A surface that mixes oily side chains with positive charges poses a double problem: a binder has to cover the hydrocarbon without leaving charged groups buried and unpaired. This site, on a transposase InsH N-terminal domain-containing protein from Eubacteriales, is such a surface, with lysines and arginines beside aromatic and aliphatic residues on helices and loops. The binder is an antibody Fv. All structures and binding effects described here are inferred by computation, not observed in an experiment.

The target sequence is: MYSIDNQLKIEDFIFPYGELNQNNRWVKLTKIIPWNKFEARYAQKFINNGRPLKPFRIVLGSLIIKQKLNYSDRDTVEAIAENPYLQYFIGLKEFQH

The starting design is: VH: EVQLVESGPSLVKPSQTLSLTCSVTGDSKLLLASNWIRKFPGNKLEFMGYIDLLGYESYKPSLKSRISITRDTSKNQYFLQLNSVTAEDTATYYCARSLLDLGIYDIFIAYWGQGTSVTVSS VL: DIQMTQTTSSLSASLGDGITISCRASQDIKNDLNWYQQKPDGTVKLLIYYASNLNSGVPSRFSGSGSGTDYSLTISNLEQEDIATYFCQQDYYLPFTFGGGTKLEIK

Here is the predicted structure of the unmutated complex.
Amino acid sequence: MYSIDNQLKIEDFIFPYGELNQNNRWVKLTKIIPWNKFEARYAQKFINNGRPLKPFRIVLGSLIIKQKLNYSDRDTVEAIAENPYLQYFIGLKEFQH
Amino acid sequence: EVQLVESGPSLVKPSQTLSLTCSVTGDSKLLLASNWIRKFPGNKLEFMGYIDLLGYESYKPSLKSRISITRDTSKNQYFLQLNSVTAEDTATYYCARSLLDLGIYDIFIAYWGQGTSVTVSS
Amino acid sequence: DIQMTQTTSSLSASLGDGITISCRASQDIKNDLNWYQQKPDGTVKLLIYYASNLNSGVPSRFSGSGSGTDYSLTISNLEQEDIATYFCQQDYYLPFTFGGGTKLEIK
Repeated sequence: MYSIDNQLKIEDFIFPYGELNQNNRWVKLTKIIPWNKFEARYAQKFINNGRPLKPFRIVLGSLIIKQKLNYSDRDTVEAIAENPYLQYFIGLKEFQH
Repeated sequence: EVQLVESGPSLVKPSQTLSLTCSVTGDSKLLLASNWIRKFPGNKLEFMGYIDLLGYESYKPSLKSRISITRDTSKNQYFLQLNSVTAEDTATYYCARSLLDLGIYDIFIAYWGQGTSVTVSS
Repeated sequence: DIQMTQTTSSLSASLGDGITISCRASQDIKNDLNWYQQKPDGTVKLLIYYASNLNSGVPSRFSGSGSGTDYSLTISNLEQEDIATYFCQQDYYLPFTFGGGTKLEIK
């Protein structure tokens, strides 16, 4: 339950080309990762100047994707660009072309 | 294996700018930040500052007016600039990388370079 | 800034002995305490993170303990390769700070 109170629901993610599957593995993984705990640890140690924590979610999510898929940095970036589920996973609120 | 190698001049004249490069190689999964740390004669360690993967930096307040940490992610390199150096900046300079442990939700400095000795003198 | 104090600047011990190195923080650092080993050649390695977690590849004769403001590094069954200076470091709040170090010598 750790990330639920600030986590965008998949039905609220803006995707203009069709319906997204709520049972997608990245949607499920989004719900179980305690994003707020990682963000709090990062903010505690590294951020104190009012910088937004949202960019950290993108970096953390991208690193998790890279690790789970065993991708290079380039392949990870390309996969995120092509896959709305990965964009949702890293905390984007709408599909970016 | 993660490897960090510092490079740059070993001697810098007072009032000049010290410029160091940290080159990072090896397989690293969850490295979040690049840190610069120096060790003075007498073995005192000082954290100087960091830059993270997003390009956000923070510096020790006493150094803030004359320090800059930057990166080139395409080359996996990190840079330290320290302006207006004096003999008090004579130290061994280390780059060090912070690792994220997903199991315990912790971020800590895990990998250090070998260090590069810098003397500031006329 | 959080001051980290290692009151013992040097220790001398025999092979096979156990030793304990103490580190005190000027405020509660909530176990955000790391231990580093610097060998005479200048090489720095992480031993312990988050007060008690043993870093990968570090021999089990090293252990960390403590909480709040008081922390310890214990080295059991000392070996020749343990000749080094040991630093504690807090990473609870920026700027991160280090203890003054404890130099270990084997007699």

Numbering runs sequentially along each chain. Binder residues carry HC (heavy chain) or LC (light chain), and residues without a prefix belong to the target. Each mutant is built on the best design so far and compared with it.

The LC D91A mutant looks like a step backward in predicted binding. LC Asp91, in CDR-L3, forms a salt bridge with Lys45, and with alanine there the complex cannot be modelled reliably. A methyl group offers the lysine no countercharge, which probably explains the loss. The aspartate stays.

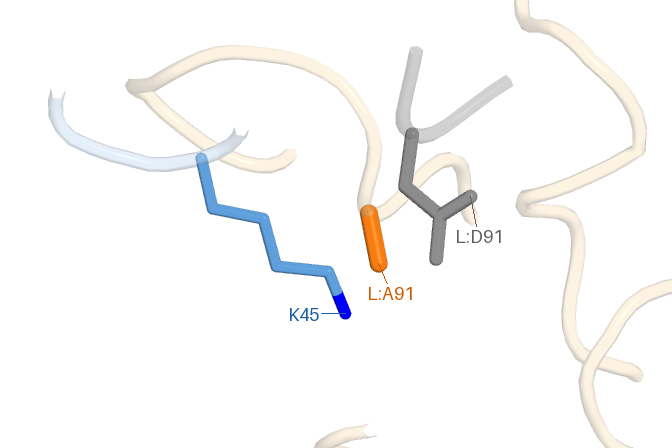
LC D91A beside target Lys45, with the old side chain in gray, the new one in orange and the target in blue. Throughout, dashed lines are the polar contacts of just the one model drawn; a bond that most other predictions lack is treated as absent in the text.

Next come HC L100R and LC L94F together, and predicted binding worsens sharply. HC Leu100 in CDR-H3 rests against Phe38, and LC Leu94 in CDR-L3 against Lys45 and Phe46. The mutant yields no dependable structure. Arginine may bury a charge among hydrophobic residues, or phenylalanine may crowd its neighbours, but the effects cannot be separated.

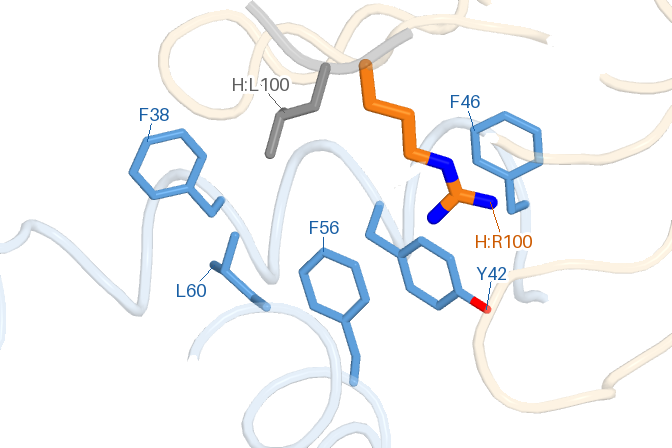
HC L100R, overlaid on the earlier complex, among target Phe38, Tyr42, Phe46, Phe56 and Leu60.

The computed verdict on LC L94Q is improved binding. Leucine's nonpolar contacts with Lys45 and Phe46 give way to a hydrogen bond from glutamine to the Lys45 backbone. An amide plausibly suits this spot because it can satisfy a main-chain polar group that leucine can only cover. The edit is carried forward.

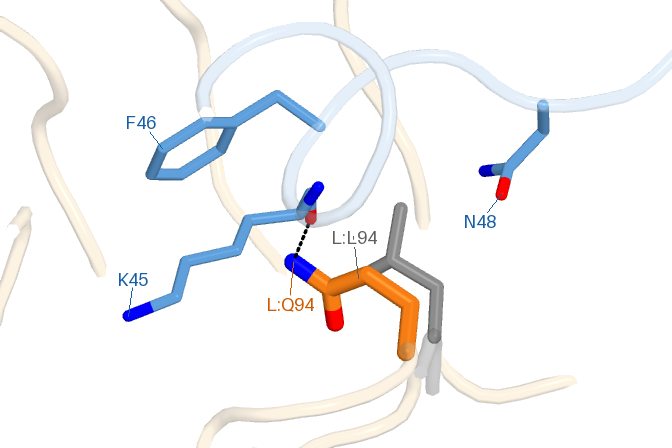
LC L94Q near target Lys45, Phe46 and Asn48.

The HC I107N mutant looks like a large step backward in predicted binding. HC Ile107, in CDR-H3, lies against Tyr42 and Phe46 while its backbone hydrogen-bonds to Lys45. With asparagine, the binder's placement becomes uncertain. A polar amide is probably a poor substitute for branched hydrocarbon against these rings.

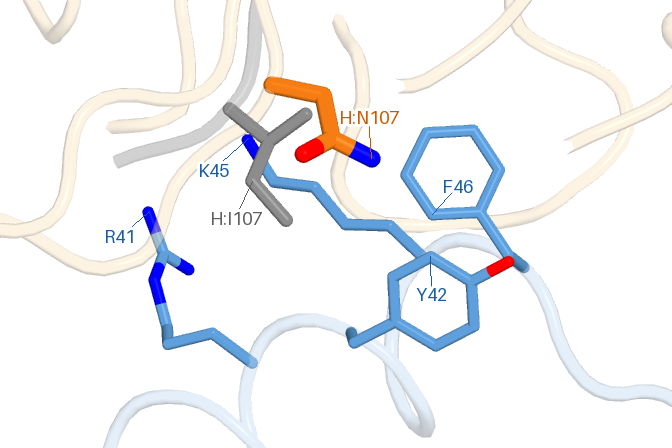
HC I107N, overlaid on the earlier complex, near target Arg41, Tyr42, Lys45 and Phe46.

With HC Y105I, binding is predicted to improve. In CDR-H3, the tyrosine contacts Pro34 and Phe38, whereas isoleucine nestles against Lys37, Phe38 and Arg41. The backbone hydrogen bond to Arg41 survives, though LC Asp32 loses its bond to Gln44. The compact side chain may fit better along the hydrocarbon stems of the basic residues. This edit is kept.

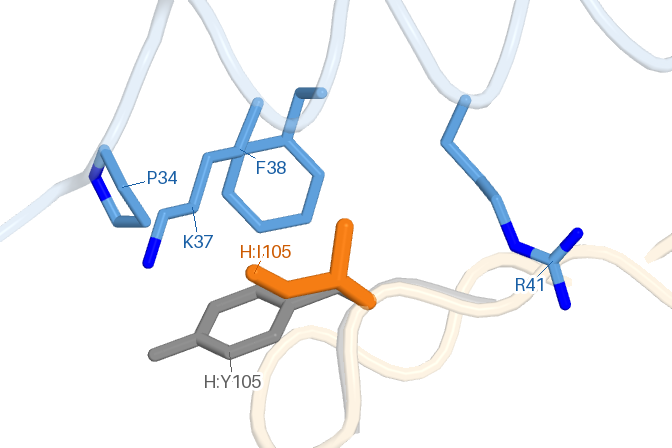
HC Y105I near target Pro34, Lys37, Phe38 and Arg41.

For HC L32W, the computed verdict is much weaker binding. HC Leu32, in CDR-H1, only grazes Leu63, so a larger residue might seem useful, yet the tryptophan mutant has no trustworthy bound arrangement. The fused rings may be too broad for the space.

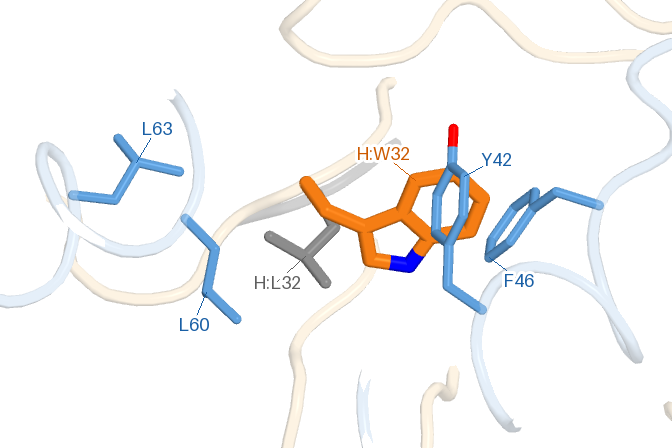
HC L32W, overlaid on the earlier complex, near target Tyr42, Phe46, Leu60 and Leu63.

The HC K29R mutant looks like a wash for predicted binding. This CDR-H1 lysine has no lasting contact with the target, and arginine merely brushes Leu63. Exchanging positive charges at the fringe apparently changes little, and lysine stays.

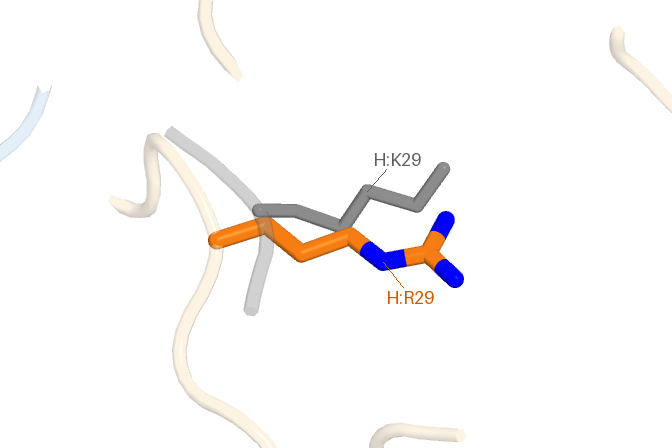
HC K29R, with no target residue close enough to be drawn.

When HC L53A and HC L54R are combined, predicted binding falls steeply. These CDR-H2 leucines together cover Tyr42, Pro55, Phe56 and Val59, and the mutant cannot be placed with confidence. Alanine removes hydrocarbon while arginine brings charge to an oily patch, so either could be responsible.

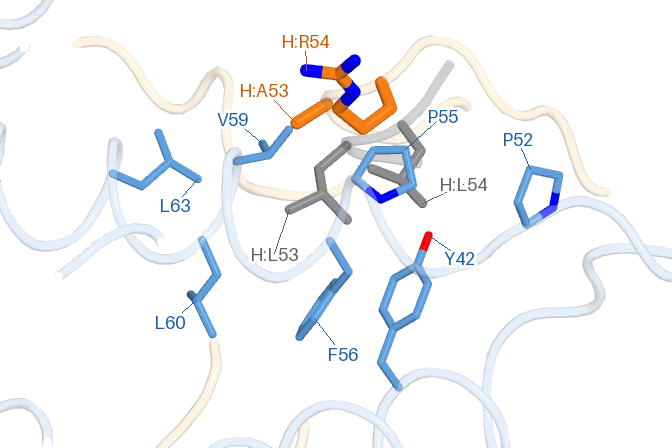
HC L53A and HC L54R, overlaid on the earlier complex, near target Tyr42, Pro55, Phe56, Val59 and Leu63.

The computed verdict on HC L100I is steady binding. Both isomers lean on Phe38. Elsewhere, HC Leu102 gains Ile64 while HC Leu53 loses Tyr42 and Phe56. The position seems to accept either aliphatic shape, and the best design so far is unchanged.

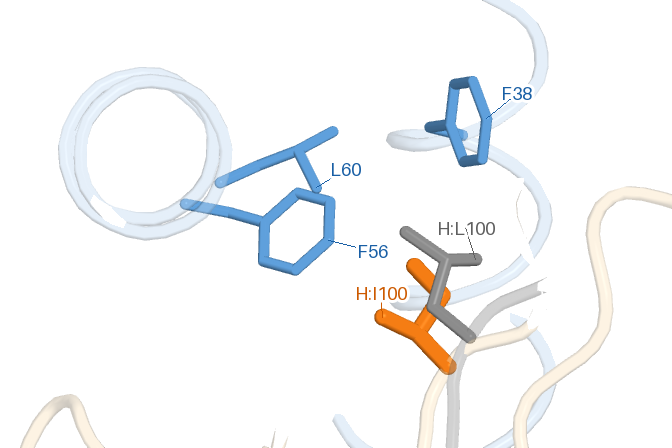
HC L100I near target Phe38, Phe56 and Leu60.

The mutant pairing HC K29R with LC Y93K looks about level in predicted binding. The arginine skims Lys66 and Asn70, and neither tyrosine nor lysine at LC position 93, in CDR-L3, holds on to the target. LC Asp32 regains Gln44, while HC Leu53 slips off Tyr42 and Phe56. Both edits seem peripheral here, and neither is kept.

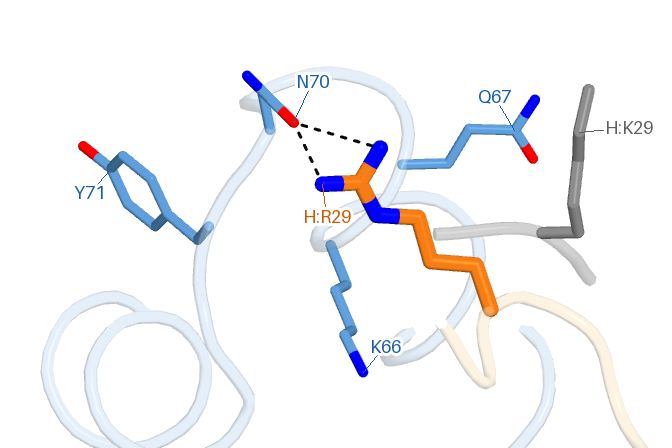
HC K29R near target Lys66, Gln67, Asn70 and Tyr71.

With HC L54M and HC L100I together, predicted binding improves. Methionine keeps leucine's contacts with Pro55, Phe56 and Val59 and also reaches Tyr42, while isoleucine stays on Phe38. HC Leu32 settles against Tyr42 and Phe56 as HC Leu53 leaves them for Leu63. Since HC L100I alone is neutral, the gain probably comes from methionine, whose flexible chain can follow an uneven hydrophobic surface. Both edits are carried forward.

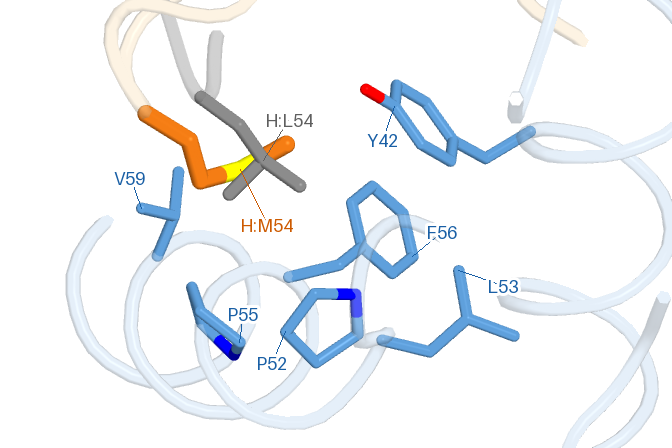
HC L54M near target Tyr42, Pro55, Phe56 and Val59.

For HC Y56W with LC Y92K, the computed verdict is far weaker binding. In CDR-H2, tryptophan touches Asn48, Arg51 and Pro52 but lacks the tyrosine's hydrogen bond to the Pro52 backbone. In CDR-L3, lysine still touches Gln44 but loses the backbone bond to it and puts positive charge near Arg41. HC Leu32 also loses Tyr42, and HC Glu57 its backbone bond to Arg51. Lost hydrogen bonds and repulsion may both contribute.

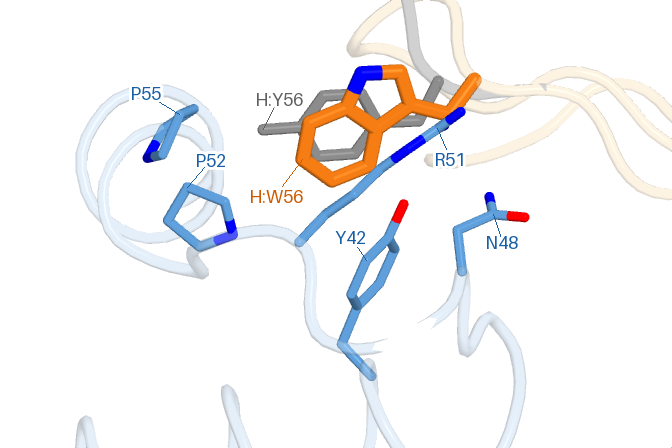
HC Y56W near target Asn48, Arg51 and Pro52.

The mutant carrying HC L32Y and LC Y93S looks like a wash in the prediction. The new tyrosine keeps leucine's contacts with Tyr42 and Phe56 and adds Val59, and HC Tyr56 picks up Asn48. Serine, like the tyrosine it replaces, hardly meets Gln44. HC position 32 thus seems to accommodate a single ring, though tryptophan fares badly in an earlier background. Neither edit is retained.

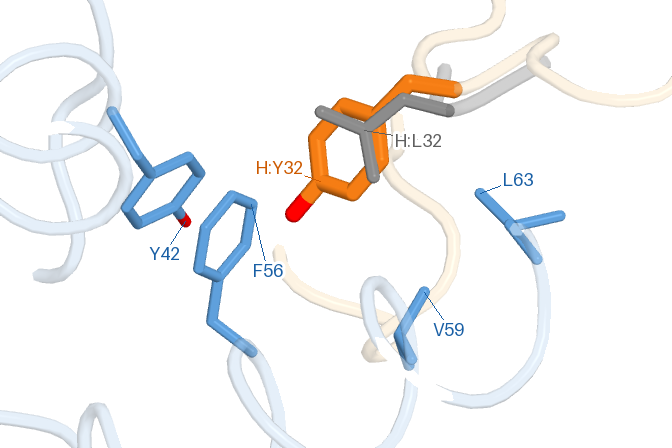
HC L32Y near target Tyr42, Phe56, Val59 and Leu63.

Combining HC L30V with LC Y92N worsens predicted binding. In CDR-H1, leucine contacts Leu63 and Gln67, while the shorter valine contacts Val59 and Leu63. Asparagine preserves the backbone bond to Gln44 but loses the ring's contact with it. HC Leu53 trades Leu63 for Phe56, HC Leu32 loses Tyr42, and HC Met54 loses Val59. Smaller side chains may loosen the fit, though neither edit can be singled out.

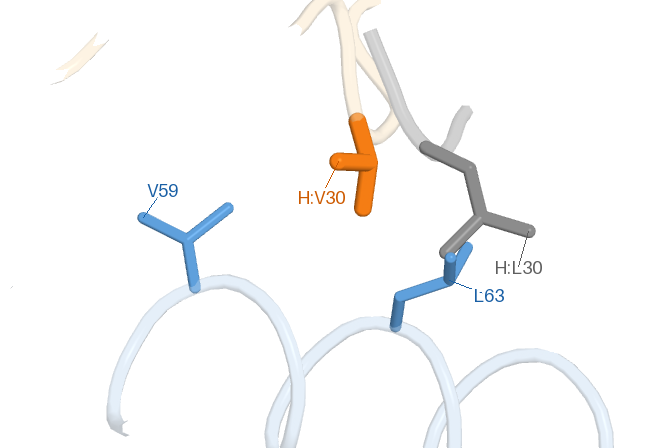
HC L30V near target Val59 and Leu63, with the old binder overlaid on the new complex.

The computed verdict on HC S28N with LC N55Q is improved binding. In CDR-H1, serine's glancing contact with Lys66 becomes an equally light one from asparagine to Gln67 and Asn70. LC position 55, in CDR-L2, has no steady contact before or after. Those contacts do not explain the gain, but others appear: HC Asp27 makes a backbone hydrogen bond to Lys66, HC Leu30 reaches Ile64, and HC Ile100 reaches Leu60. The benefit may be indirect, and both edits are kept.

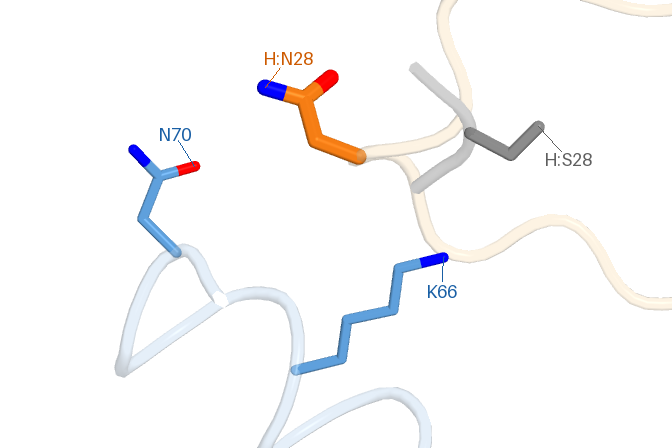
HC S28N near target Lys66 and Asn70.

The HC A33V mutant looks like neither a gain nor a loss in predicted binding. Either residue at this CDR-H1 position sits against Phe46. LC Phe96 gains contact with that ring, but HC Leu32 loses Phe56 and HC Ile100 loses Leu60. The extra bulk seems only to redistribute contacts, so alanine stays.

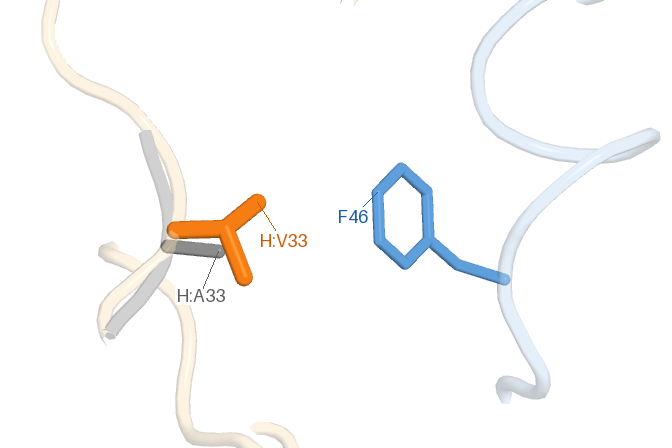
HC A33V beside target Phe46.

HC K29R and LC Y93K return on the updated design, and here predicted binding worsens. Where lysine only brushes Gln67, arginine lies against Lys66 and hydrogen-bonds to Asn70, while LC position 93 stays marginal to Gln44. HC Asp27, however, loses its salt bridge and backbone bond to Lys66, along with an unfavourable approach to Asp73. Disrupting that pairing could explain why previously neutral edits now carry a cost.

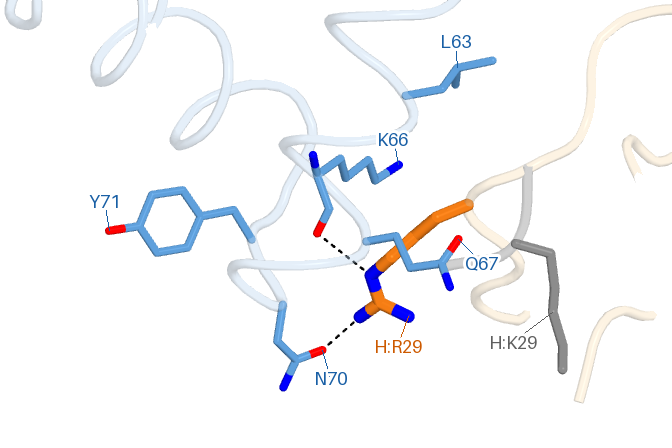
HC K29R near target Leu63, Lys66, Gln67, Asn70 and Tyr71.

For LC D91W with LC Q94A, the computed verdict is much worse binding. The aspartate pairs with Lys45, and the glutamine now rests against Ile47. With both replaced, no reliable complex emerges. Losing the acid fits the LC D91A result, although tryptophan's bulk and the shortened side chain at LC position 94 may add to the damage.

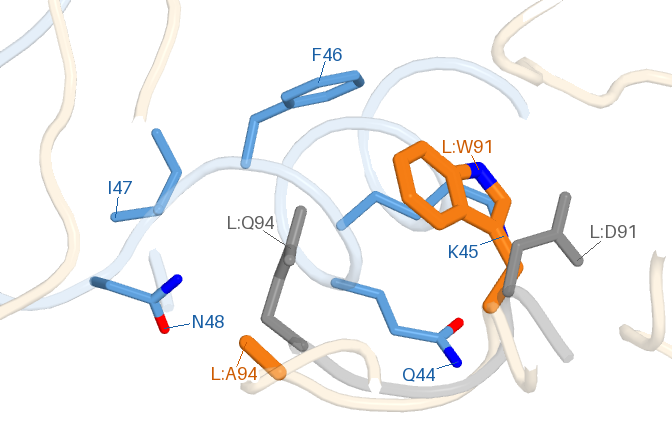
LC D91W and LC Q94A near target Gln44, Lys45, Phe46, Ile47 and Asn48.

The overall best design carries HC S28N, L54M, L100I and Y105I with LC N55Q and L94Q. It is predicted to bind far better than the starting design, and its interface is modelled with confidence.

Its sequences are: VH: EVQLVESGPSLVKPSQTLSLTCSVTGDNKLLLASNWIRKFPGNKLEFMGYIDLMGYESYKPSLKSRISITRDTSKNQYFLQLNSVTAEDTATYYCARSLIDLGIIDIFIAYWGQGTSVTVSS VL: DIQMTQTTSSLSASLGDGITISCRASQDIKNDLNWYQQKPDGTVKLLIYYASNLQSGVPSRFSGSGSGTDYSLTISNLEQEDIATYFCQQDYYQPFTFGGGTKLEIK

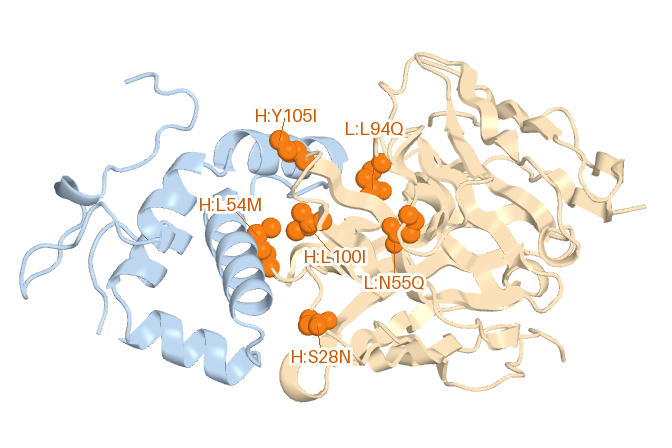
The final complex, with the target in pale blue, the binder in pale orange and side chains that differ from the start as orange spheres.

For this target, the predictions favor a hydrophobic core with acidic and hydrogen-bonding partners around it. Tyr42 and Phe46 are best served by a nonpolar residue such as HC Ile107, and Phe38 by aliphatic residues at HC positions 100, 102 and 105. The surface from Pro55 to Ile64 suits leucines at HC positions 30, 32 and 53 and methionine at 54. Lys45 calls for LC Asp91, joined by LC Asp32 and HC Asp106, which also pair with Arg41. At the edges, the models favor LC Gln94 beside the target loop, HC Tyr56 bonding to the Pro52 backbone, LC Tyr92 against Gln44, and HC Asp27 paired with Lys66.

They disfavor removing the acid at LC position 91, asparagine at HC position 107 and tryptophan at HC position 32. Less certainly, since these edits come in pairs, they argue against arginine in the hydrophobic core, lysine near Arg41, and shortening side chains that already fit.